The target is a DUF3253 domain-containing protein from Alphaproteobacteria.

Target sequence: MSDEKKKTDDPIAIFILGELYGAENAVSPDALARAYYKPRAKKEDRPDAWRKYLPAVRQQALHLARTGRINIIRKGEVADPNAPIKGLFKLVIA

Starting minibinder sequence: SEEEALRAFARAIGRALFEAGLRYYVYPLEDALREAGFSDATIKRIMIIAYEEMERLEREEEAQ

Predicted structure:
Amino acid sequence: MSDEKKKTDDPIAIFILGELYGAENAVSPDALARAYYKPRAKKEDRPDAWRKYLPAVRQQALHLARTGRINIIRKGEVADPNAPIKGLFKLVIA
Amino acid sequence: SEEEALRAFARAIGRALFEAGLRYYVYPLEDALREAGFSDATIKRIMIIAYEEMERLEREEEAQ
């Protein structure tokens, strides 16, 4: 593929997978957004500029969890990715 | 042992990705491993070890 692009080849989804494969522990969406932002940071940015990536990180994490690539962890347990997920959570490779 | 050989193979992959600048080459690598006949469970192990090695090399480069 050669080819082709897979239907889950969003750059942020690929980034999440690469970060989770290399991580020793579960990773929060905030940490992923900050990491994605870091090489894109501008000198004049506000301290919270990294937050602009949070919606995409959360969206792609849900997609990856629903397709079985990662697990969403809440309170030490694997959450159902097809149920509403409220509150804090972390991510691991499935 | 087979376990030692698997780890060495995976670390070599991680070093190759690091040297080529292919940090986020996730899907093509997984596909190549599947084509080579590895099970999904073994692919997961290989990917984890390779990316850990790649991250170790990046940290070493930055430390100097």

Every structure and outcome here is a computed prediction, and none has been confirmed by experiment.

## Round 1

Is the binder with Arg23Ala and Glu30Asp stronger than the starting design?

Prediction: No, weaker. In the starting design, binder Arg23 forms a salt bridge from a loop to target Glu19, while Glu30 on helix 2 pairs with target Arg69 and hydrogen-bonds to target Tyr21. The variant cannot be placed reliably on the target. Alanine removes a charge and aspartate shortens the reach of another, so either could be responsible. The start remains the working design.

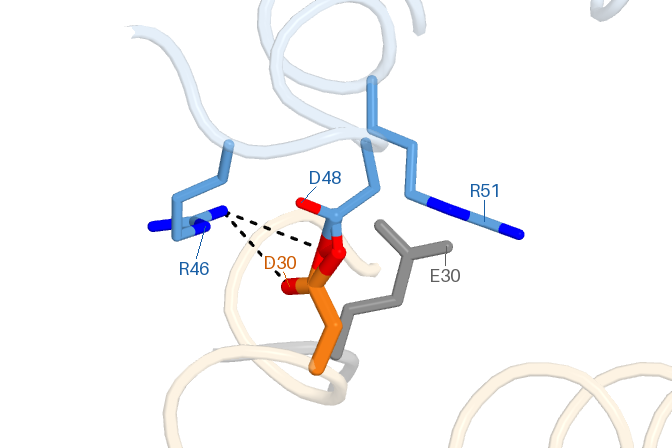
Glu30Asp is shown with target Arg46, Asp48 and Arg51 in blue, the old side chain gray and the new one orange, with the old binder overlaid on the new pose. Only one of the repeated predictions is pictured each time, with dashes for its possible hydrogen bonds; the text counts only contacts that most of the models share.

## Round 2

Do Arg23Met and Glu52Gln hurt binding?

Prediction: Yes, they hurt it, and both are dropped. Methionine keeps much of the length of binder Arg23 but cannot form its salt bridge with target Glu19. Binder Glu52, on helix 3, only grazes target Tyr21 and Gly22. The lost bridge seems the likelier cause, but there is no dependable model of the new complex to check.

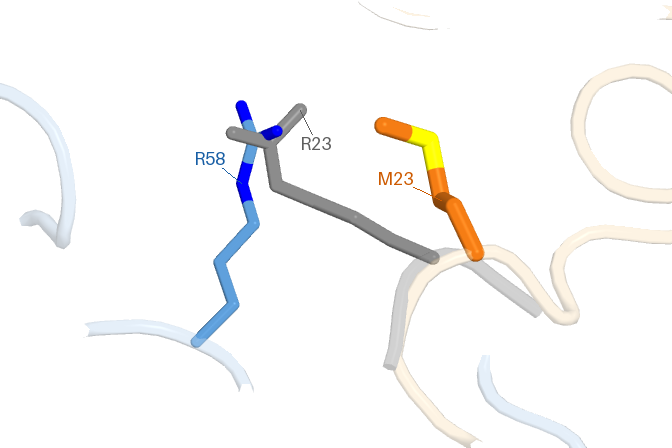
Arg23Met appears in an overlay with target Arg58.

## Round 3

A colleague thinks the Glu30Gln variant binds more poorly than the working design. Is that so?

Prediction: Yes, it is expected to bind more poorly, and its position on the target is uncertain. Glutamine is about the size of binder Glu30 and can still hydrogen-bond, but it is neutral. This single edit suggests that the negative charge facing target Arg69 matters, and Glu30 stays.

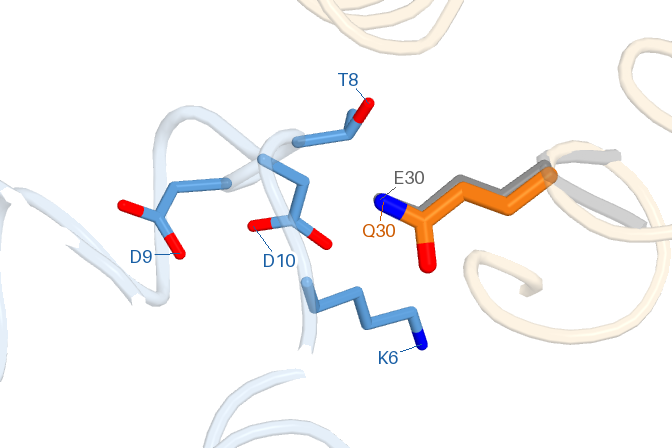
An overlay shows Glu30Gln with target Lys6, Thr8, Asp9 and Asp10.

## Round 4

How do Val26Met and Tyr51His change binding?

Prediction: They erode it, and neither is kept. Binder Val26, on helix 2, rests against target Leu17, and binder Tyr51, on helix 3, lies over target Gly18 and Tyr21. No clear binding arrangement emerges for the variant. Methionine may crowd a space that suits valine, or the smaller, more polar histidine may cover the target helix less well.

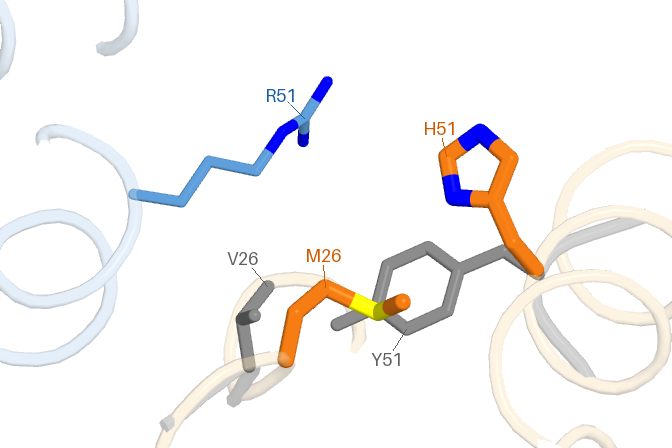
Tyr51His and Val26Met are overlaid on the old side chains, with target Arg51 drawn.

## Round 5

Does the variant with Tyr24Ile and Val26Asn bind more strongly than the working design?

Prediction: No, more weakly, so it is set aside. The binder's loop residue Tyr24 packs against target Phe15 and Gly18 and hydrogen-bonds to target Glu19. Isoleucine has neither ring nor hydroxyl, and asparagine puts a polar amide where binder Val26 meets target Leu17. Both are plausible costs, though the new contacts cannot be assigned with confidence.

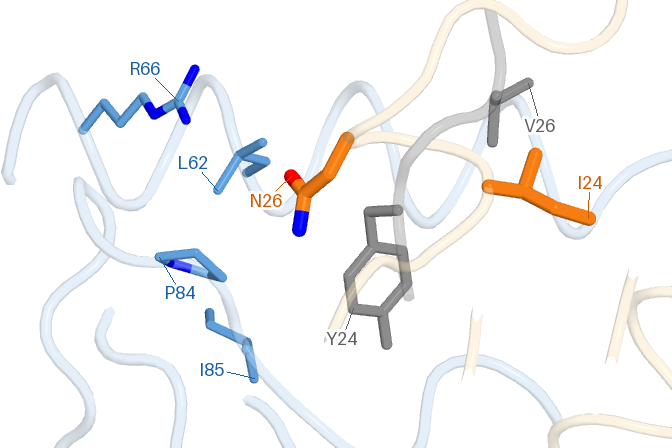
Tyr24Ile and Val26Asn appear in an overlay with target Leu62, Arg66, Pro84 and Ile85.

## Round 6

Does Lys44Arg harm binding?

Prediction: Yes, binding suffers, and lysine stays. Binder Lys44, on helix 3, lies against target Ile93 and hydrogen-bonds to the backbone of target Ala94. Arginine preserves the charge, yet the variant finds no convincing fit. Positive charge alone therefore seems insufficient, perhaps because the broad guanidinium group cannot sit where lysine's small amino group does.

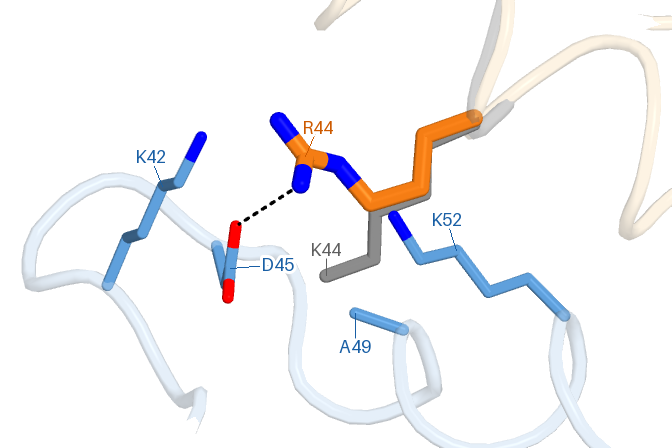
An overlay shows Lys44Arg with target Lys42, Asp45, Ala49 and Lys52.

## Round 7

Would you agree with a colleague who expects poorer binding from Met47Leu and Glu52Asn?

Prediction: Yes, the pair weakens binding and is discarded. Binder Met47, on helix 3, packs against target Tyr21, which binder Glu52 only brushes. Branched leucine may follow the ring less closely than flexible methionine does. With two edits and no trustworthy placement, that explanation is tentative.

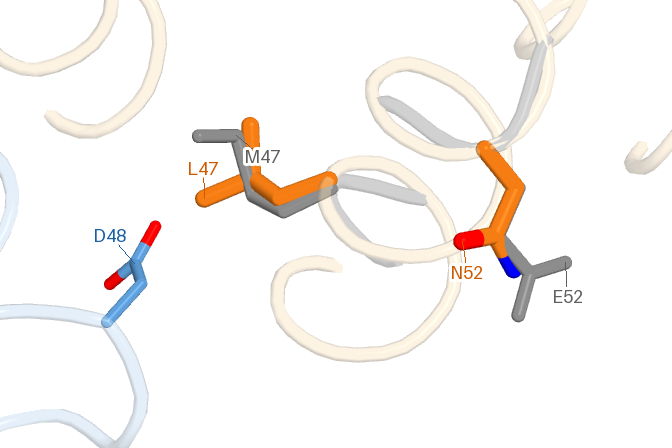
Glu52Asn and Met47Leu appear in an overlay with target Asp48.

## Round 8

What does Met47Val do to binding?

Prediction: It weakens binding, and the working design stands. Valine is hydrophobic, but it is shorter than binder Met47 and less comfortable in a helix. The variant's docking is unresolved, so a failure to reach target Tyr21 is only an inference. The edit does indicate that position 47 is sensitive by itself.

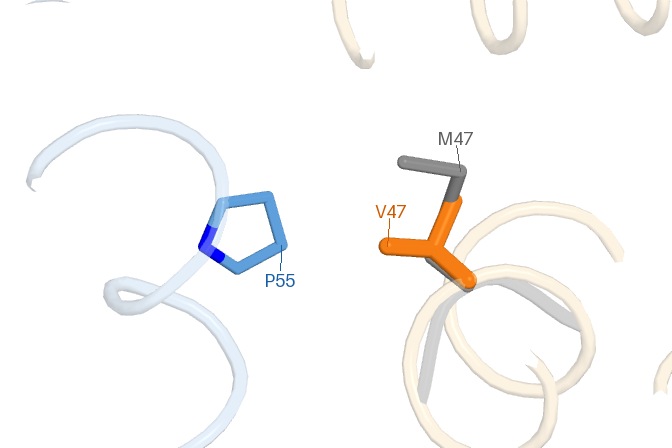
Met47Val is overlaid on the old side chain, with target Pro55 drawn.

## Round 9

Do Lys44Tyr and Glu52Arg make a stronger binder than the working design?

Prediction: No, a weaker one, and the pair is not carried forward. Tyrosine replaces the slender chain and amino group that binder Lys44 presents to target Ile93 and Ala94, while arginine reverses the charge at binder position 52. No reliable pose results. Round 6 makes the loss of lysine a reasonable suspect, but the two effects cannot be separated here.

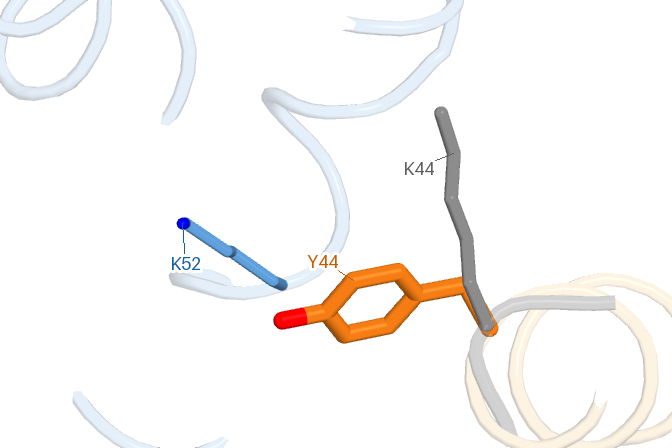
An overlay shows Lys44Tyr with target Lys52.

## Round 10

Does Glu55Lys hurt binding?

Prediction: No, it helps greatly, and this variant becomes the working design. Binder Glu55, on helix 3, makes only glancing contact with target Gly22, whereas Lys55 forms a salt bridge with target Glu19. Reversing the charge probably turns repulsion near that glutamate into attraction. Other contacts appear too: binder Tyr24 packs against target Glu19, binder Tyr27 meets target Lys7, and binder Asp31 forms a salt bridge with that same lysine.

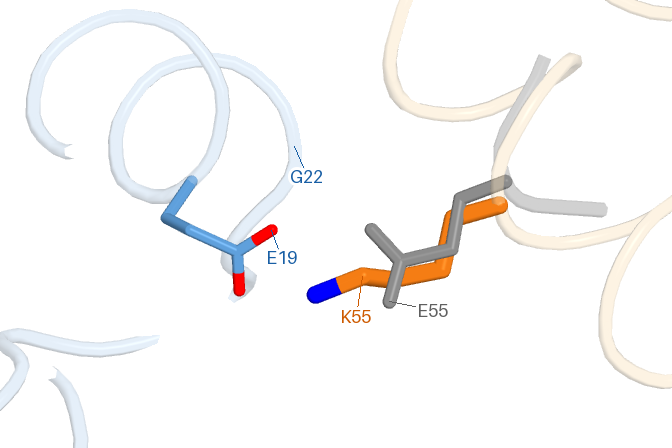
Glu55Lys is shown with target Glu19 and Gly22.

## Round 11

A colleague suspects that Glu30Thr with Asp31His binds less well than the new working design. Does that hold?

Prediction: Yes, by a wide margin, and both edits are dropped. Binder Thr30 hardly reaches target Tyr21, losing both the hydrogen bond to it and the salt bridge to target Arg69. Its neighbour His31 has no steady partner in place of the bridge to target Lys7.

The packing that binder Tyr24 and Tyr27 gain in round 10 also disappears, and new hydrogen bonds from binder Lys55 to the backbone of target Gly18 and Glu19 do not compensate. Removing two acids that face basic residues probably explains much of the decline.

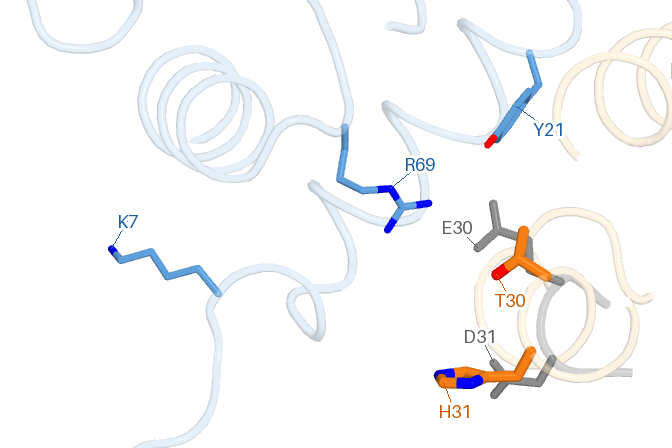
Glu30Thr and Asp31His are shown with target Lys7, Tyr21 and Arg69.

## Round 12

What effect does Lys44Met have on binding?

Prediction: It erodes binding severely, so lysine is retained. Methionine could in principle pack against target Ile93, but it lacks the amino group that binder Lys44 offers to the backbone of target Ala94. The complex is left poorly defined. Together with the arginine and tyrosine variants, this suggests that the site needs both lysine's shape and its polar tip.

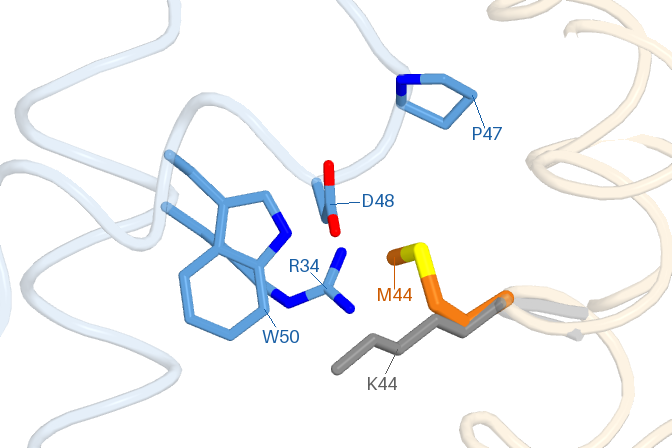
Lys44Met appears in an overlay with target Arg34, Pro47, Asp48 and Trp50.

## Round 13

Is the variant with Tyr51Gln and Glu52Asp a stronger binder than the working design?

Prediction: No, it is far weaker and is not kept. Glutamine removes the ring that binder Tyr51 lays over target Gly18 and Tyr21, and aspartate shortens a binder side chain that scarcely meets the target. Glycine leaves a helix surface open to a flat ring, so losing that cover may be the larger cost, although the variant has no dependable pose.

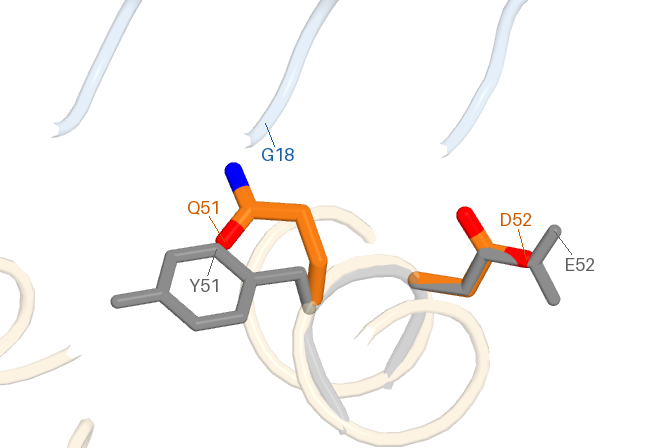
An overlay shows Tyr51Gln and Glu52Asp with target Gly18.

## Round 14

Do Asp31Glu and Tyr51Gln impair binding?

Prediction: Yes, heavily, and the working design is unchanged. Glutamate keeps the charge that binder Asp31 presents to target Lys7 but adds length, and binder position 51 again loses its ring. The new contacts are uncertain. Two large declines sharing Tyr51Gln point toward that edit, though neither tests it alone.

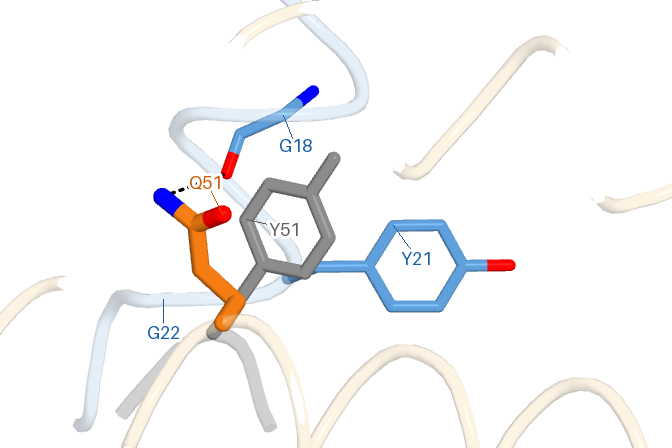
Tyr51Gln is shown with target Gly18, Tyr21 and Gly22.

## Round 15

Is it true, as a colleague supposes, that Met47Trp and Ile48Met give poorer binding?

Prediction: Yes, much poorer, and both are discarded. Binder Met47 and Ile48 sit side by side on helix 3, each against target Tyr21. The replacements remain hydrophobic, yet the variant cannot be docked with confidence. Tryptophan's bulk or the loss of isoleucine's compact branch may spoil the fit around the target ring.

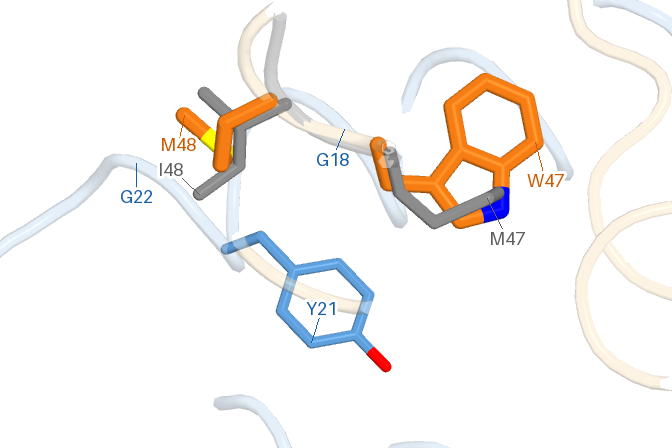
Ile48Met and Met47Trp appear in an overlay with target Gly18, Tyr21 and Gly22.

## Round 16

Briefly, how do Arg34Asn and Glu52Arg change binding?

Prediction: They boost it, and both join Glu55Lys in the working design. Binder position 34, on helix 2, has no steady target contact before or after. Where binder Glu52 only skims the surface, Arg52 packs against target Gly22 and Glu24 and hydrogen-bonds to the backbone of target Ala23. The gain comes even though binder Tyr27 and Asp31 lose their contacts with target Lys7.

A long, positive side chain plausibly suits this acidic target loop, but Arg34Asn may also contribute. The decline with Glu52Arg in round 9 may reflect its partner there, Lys44Tyr, or the absence of binder Lys55.

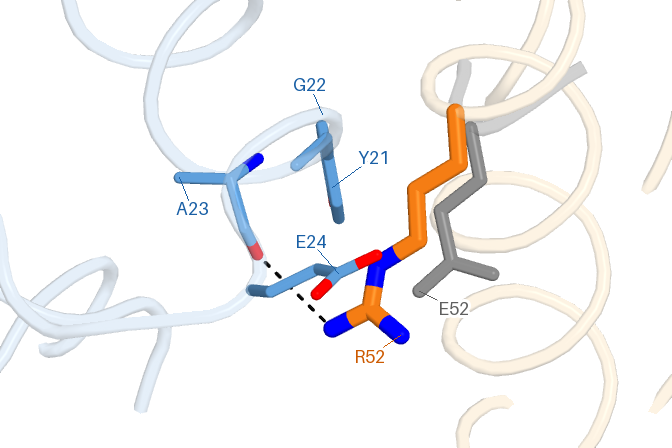
Glu52Arg is shown with target Tyr21, Gly22, Ala23 and Glu24.

## Round 17

Does the variant with Val26Tyr and Tyr51Phe bind more tightly than this working design?

Prediction: No, far less tightly, and it is set aside. Binder Val26 now nestles against target Ile14 and Leu17, where tyrosine may be too large. Phenylalanine keeps the ring of binder Tyr51 and loses only the hydroxyl. Crowding at position 26 is the simpler explanation, but the pose is unreliable and a role for the hydroxyl cannot be excluded.

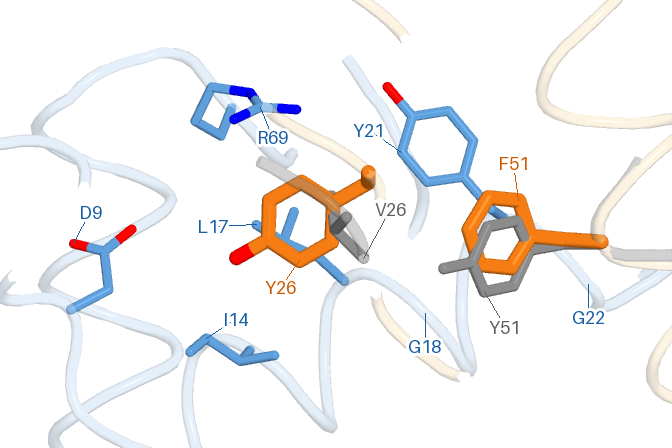
Val26Tyr and Tyr51Phe are shown with target residues including Ile14, Leu17, Gly18 and Tyr21.

## Round 18

Do Val26Asn and Tyr51Asp hurt binding?

Prediction: Yes, badly, so neither is carried forward. Asparagine replaces the binder's nonpolar contact with target Ile14 and Leu17, and aspartate replaces its ring over target Gly18 and Tyr21. No well-defined complex emerges. Polar groups are costly to bury without partners, which could penalize either edit.

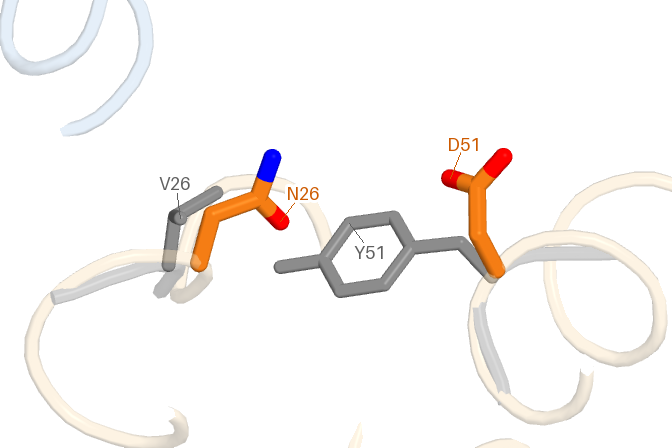
Val26Asn and Tyr51Asp appear in an overlay, with no target residue near enough to draw.

## Round 19

A colleague expects the Met47Phe variant to bind more poorly than the working design. What is your view?

Prediction: It binds far more poorly, and methionine stays. Binder Phe47 still packs against target Tyr21, and binder Tyr24 even gains a contact with target Ile14, so the contacts do not explain the result. With the leucine, valine and tryptophan variants also faring worse, methionine's flexible, unbranched chain may be what suits this position.

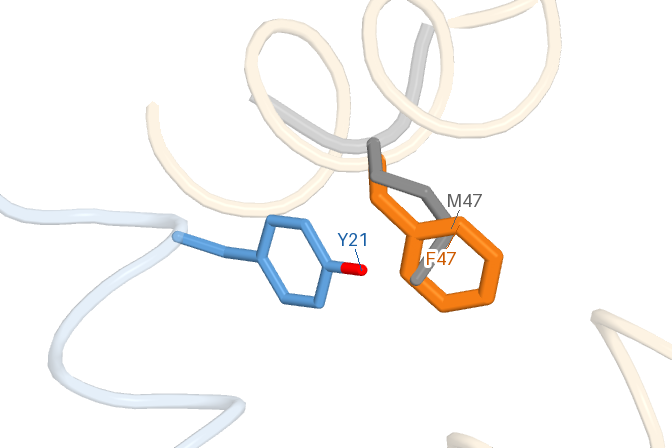
Met47Phe is shown with target Tyr21.

## What the predictions favor

The best design is the one from round 16, which carries Arg34Asn, Glu52Arg and Glu55Lys. Its interface is modelled with confidence, and it is predicted to bind far better than the start.

Final sequence: SEEEALRAFARAIGRALFEAGLRYYVYPLEDALNEAGFSDATIKRIMIIAYREMKRLEREEEAQ

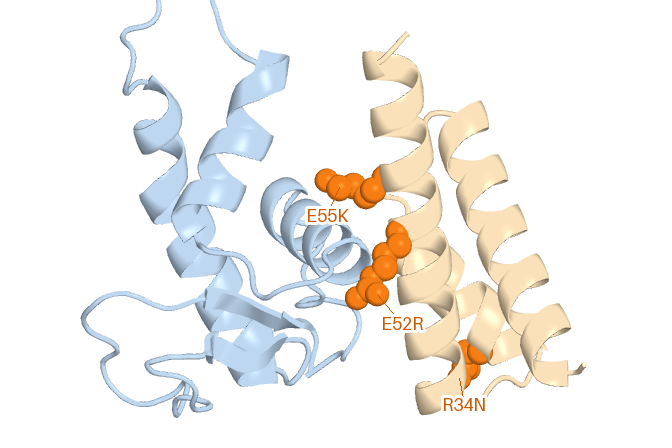
The whole final complex shows the target in pale blue and the binder in pale orange, with side chains that differ from the start as orange spheres.

The predictions favor a binder that covers the target helix from Ile14 to Gly22 with closely fitted nonpolar and aromatic side chains. Binder Tyr24 lies over target Phe15 and Gly18 and hydrogen-bonds to Glu19. Binder Val26 and Tyr27 cover target Ile14 and Leu17, with Tyr27, which is never varied, also bonding to the backbone of target Thr8. Binder Met47, Ile48 and Tyr51 gather around target Tyr21.

Around this core, they favor charged side chains of suitable reach: binder Glu30 for target Arg69 and Tyr21, binder Lys44 for target Ile93 and Ala94, and binder Lys55 for target Glu19, the one gain traceable to a single edit. Binder Arg52 beside the target loop at Ala23 and Glu24 probably helps as well, though its benefit is seen only alongside Asn34.

They disfavor neutralizing binder Glu30 and replacing Lys44 or Met47, even with chemically similar residues. On the less direct evidence of paired edits, they also disfavor removing binder Arg23, shortening Glu30, placing a polar or bulky side chain at position 26, and giving up the tyrosines at 24 and 51.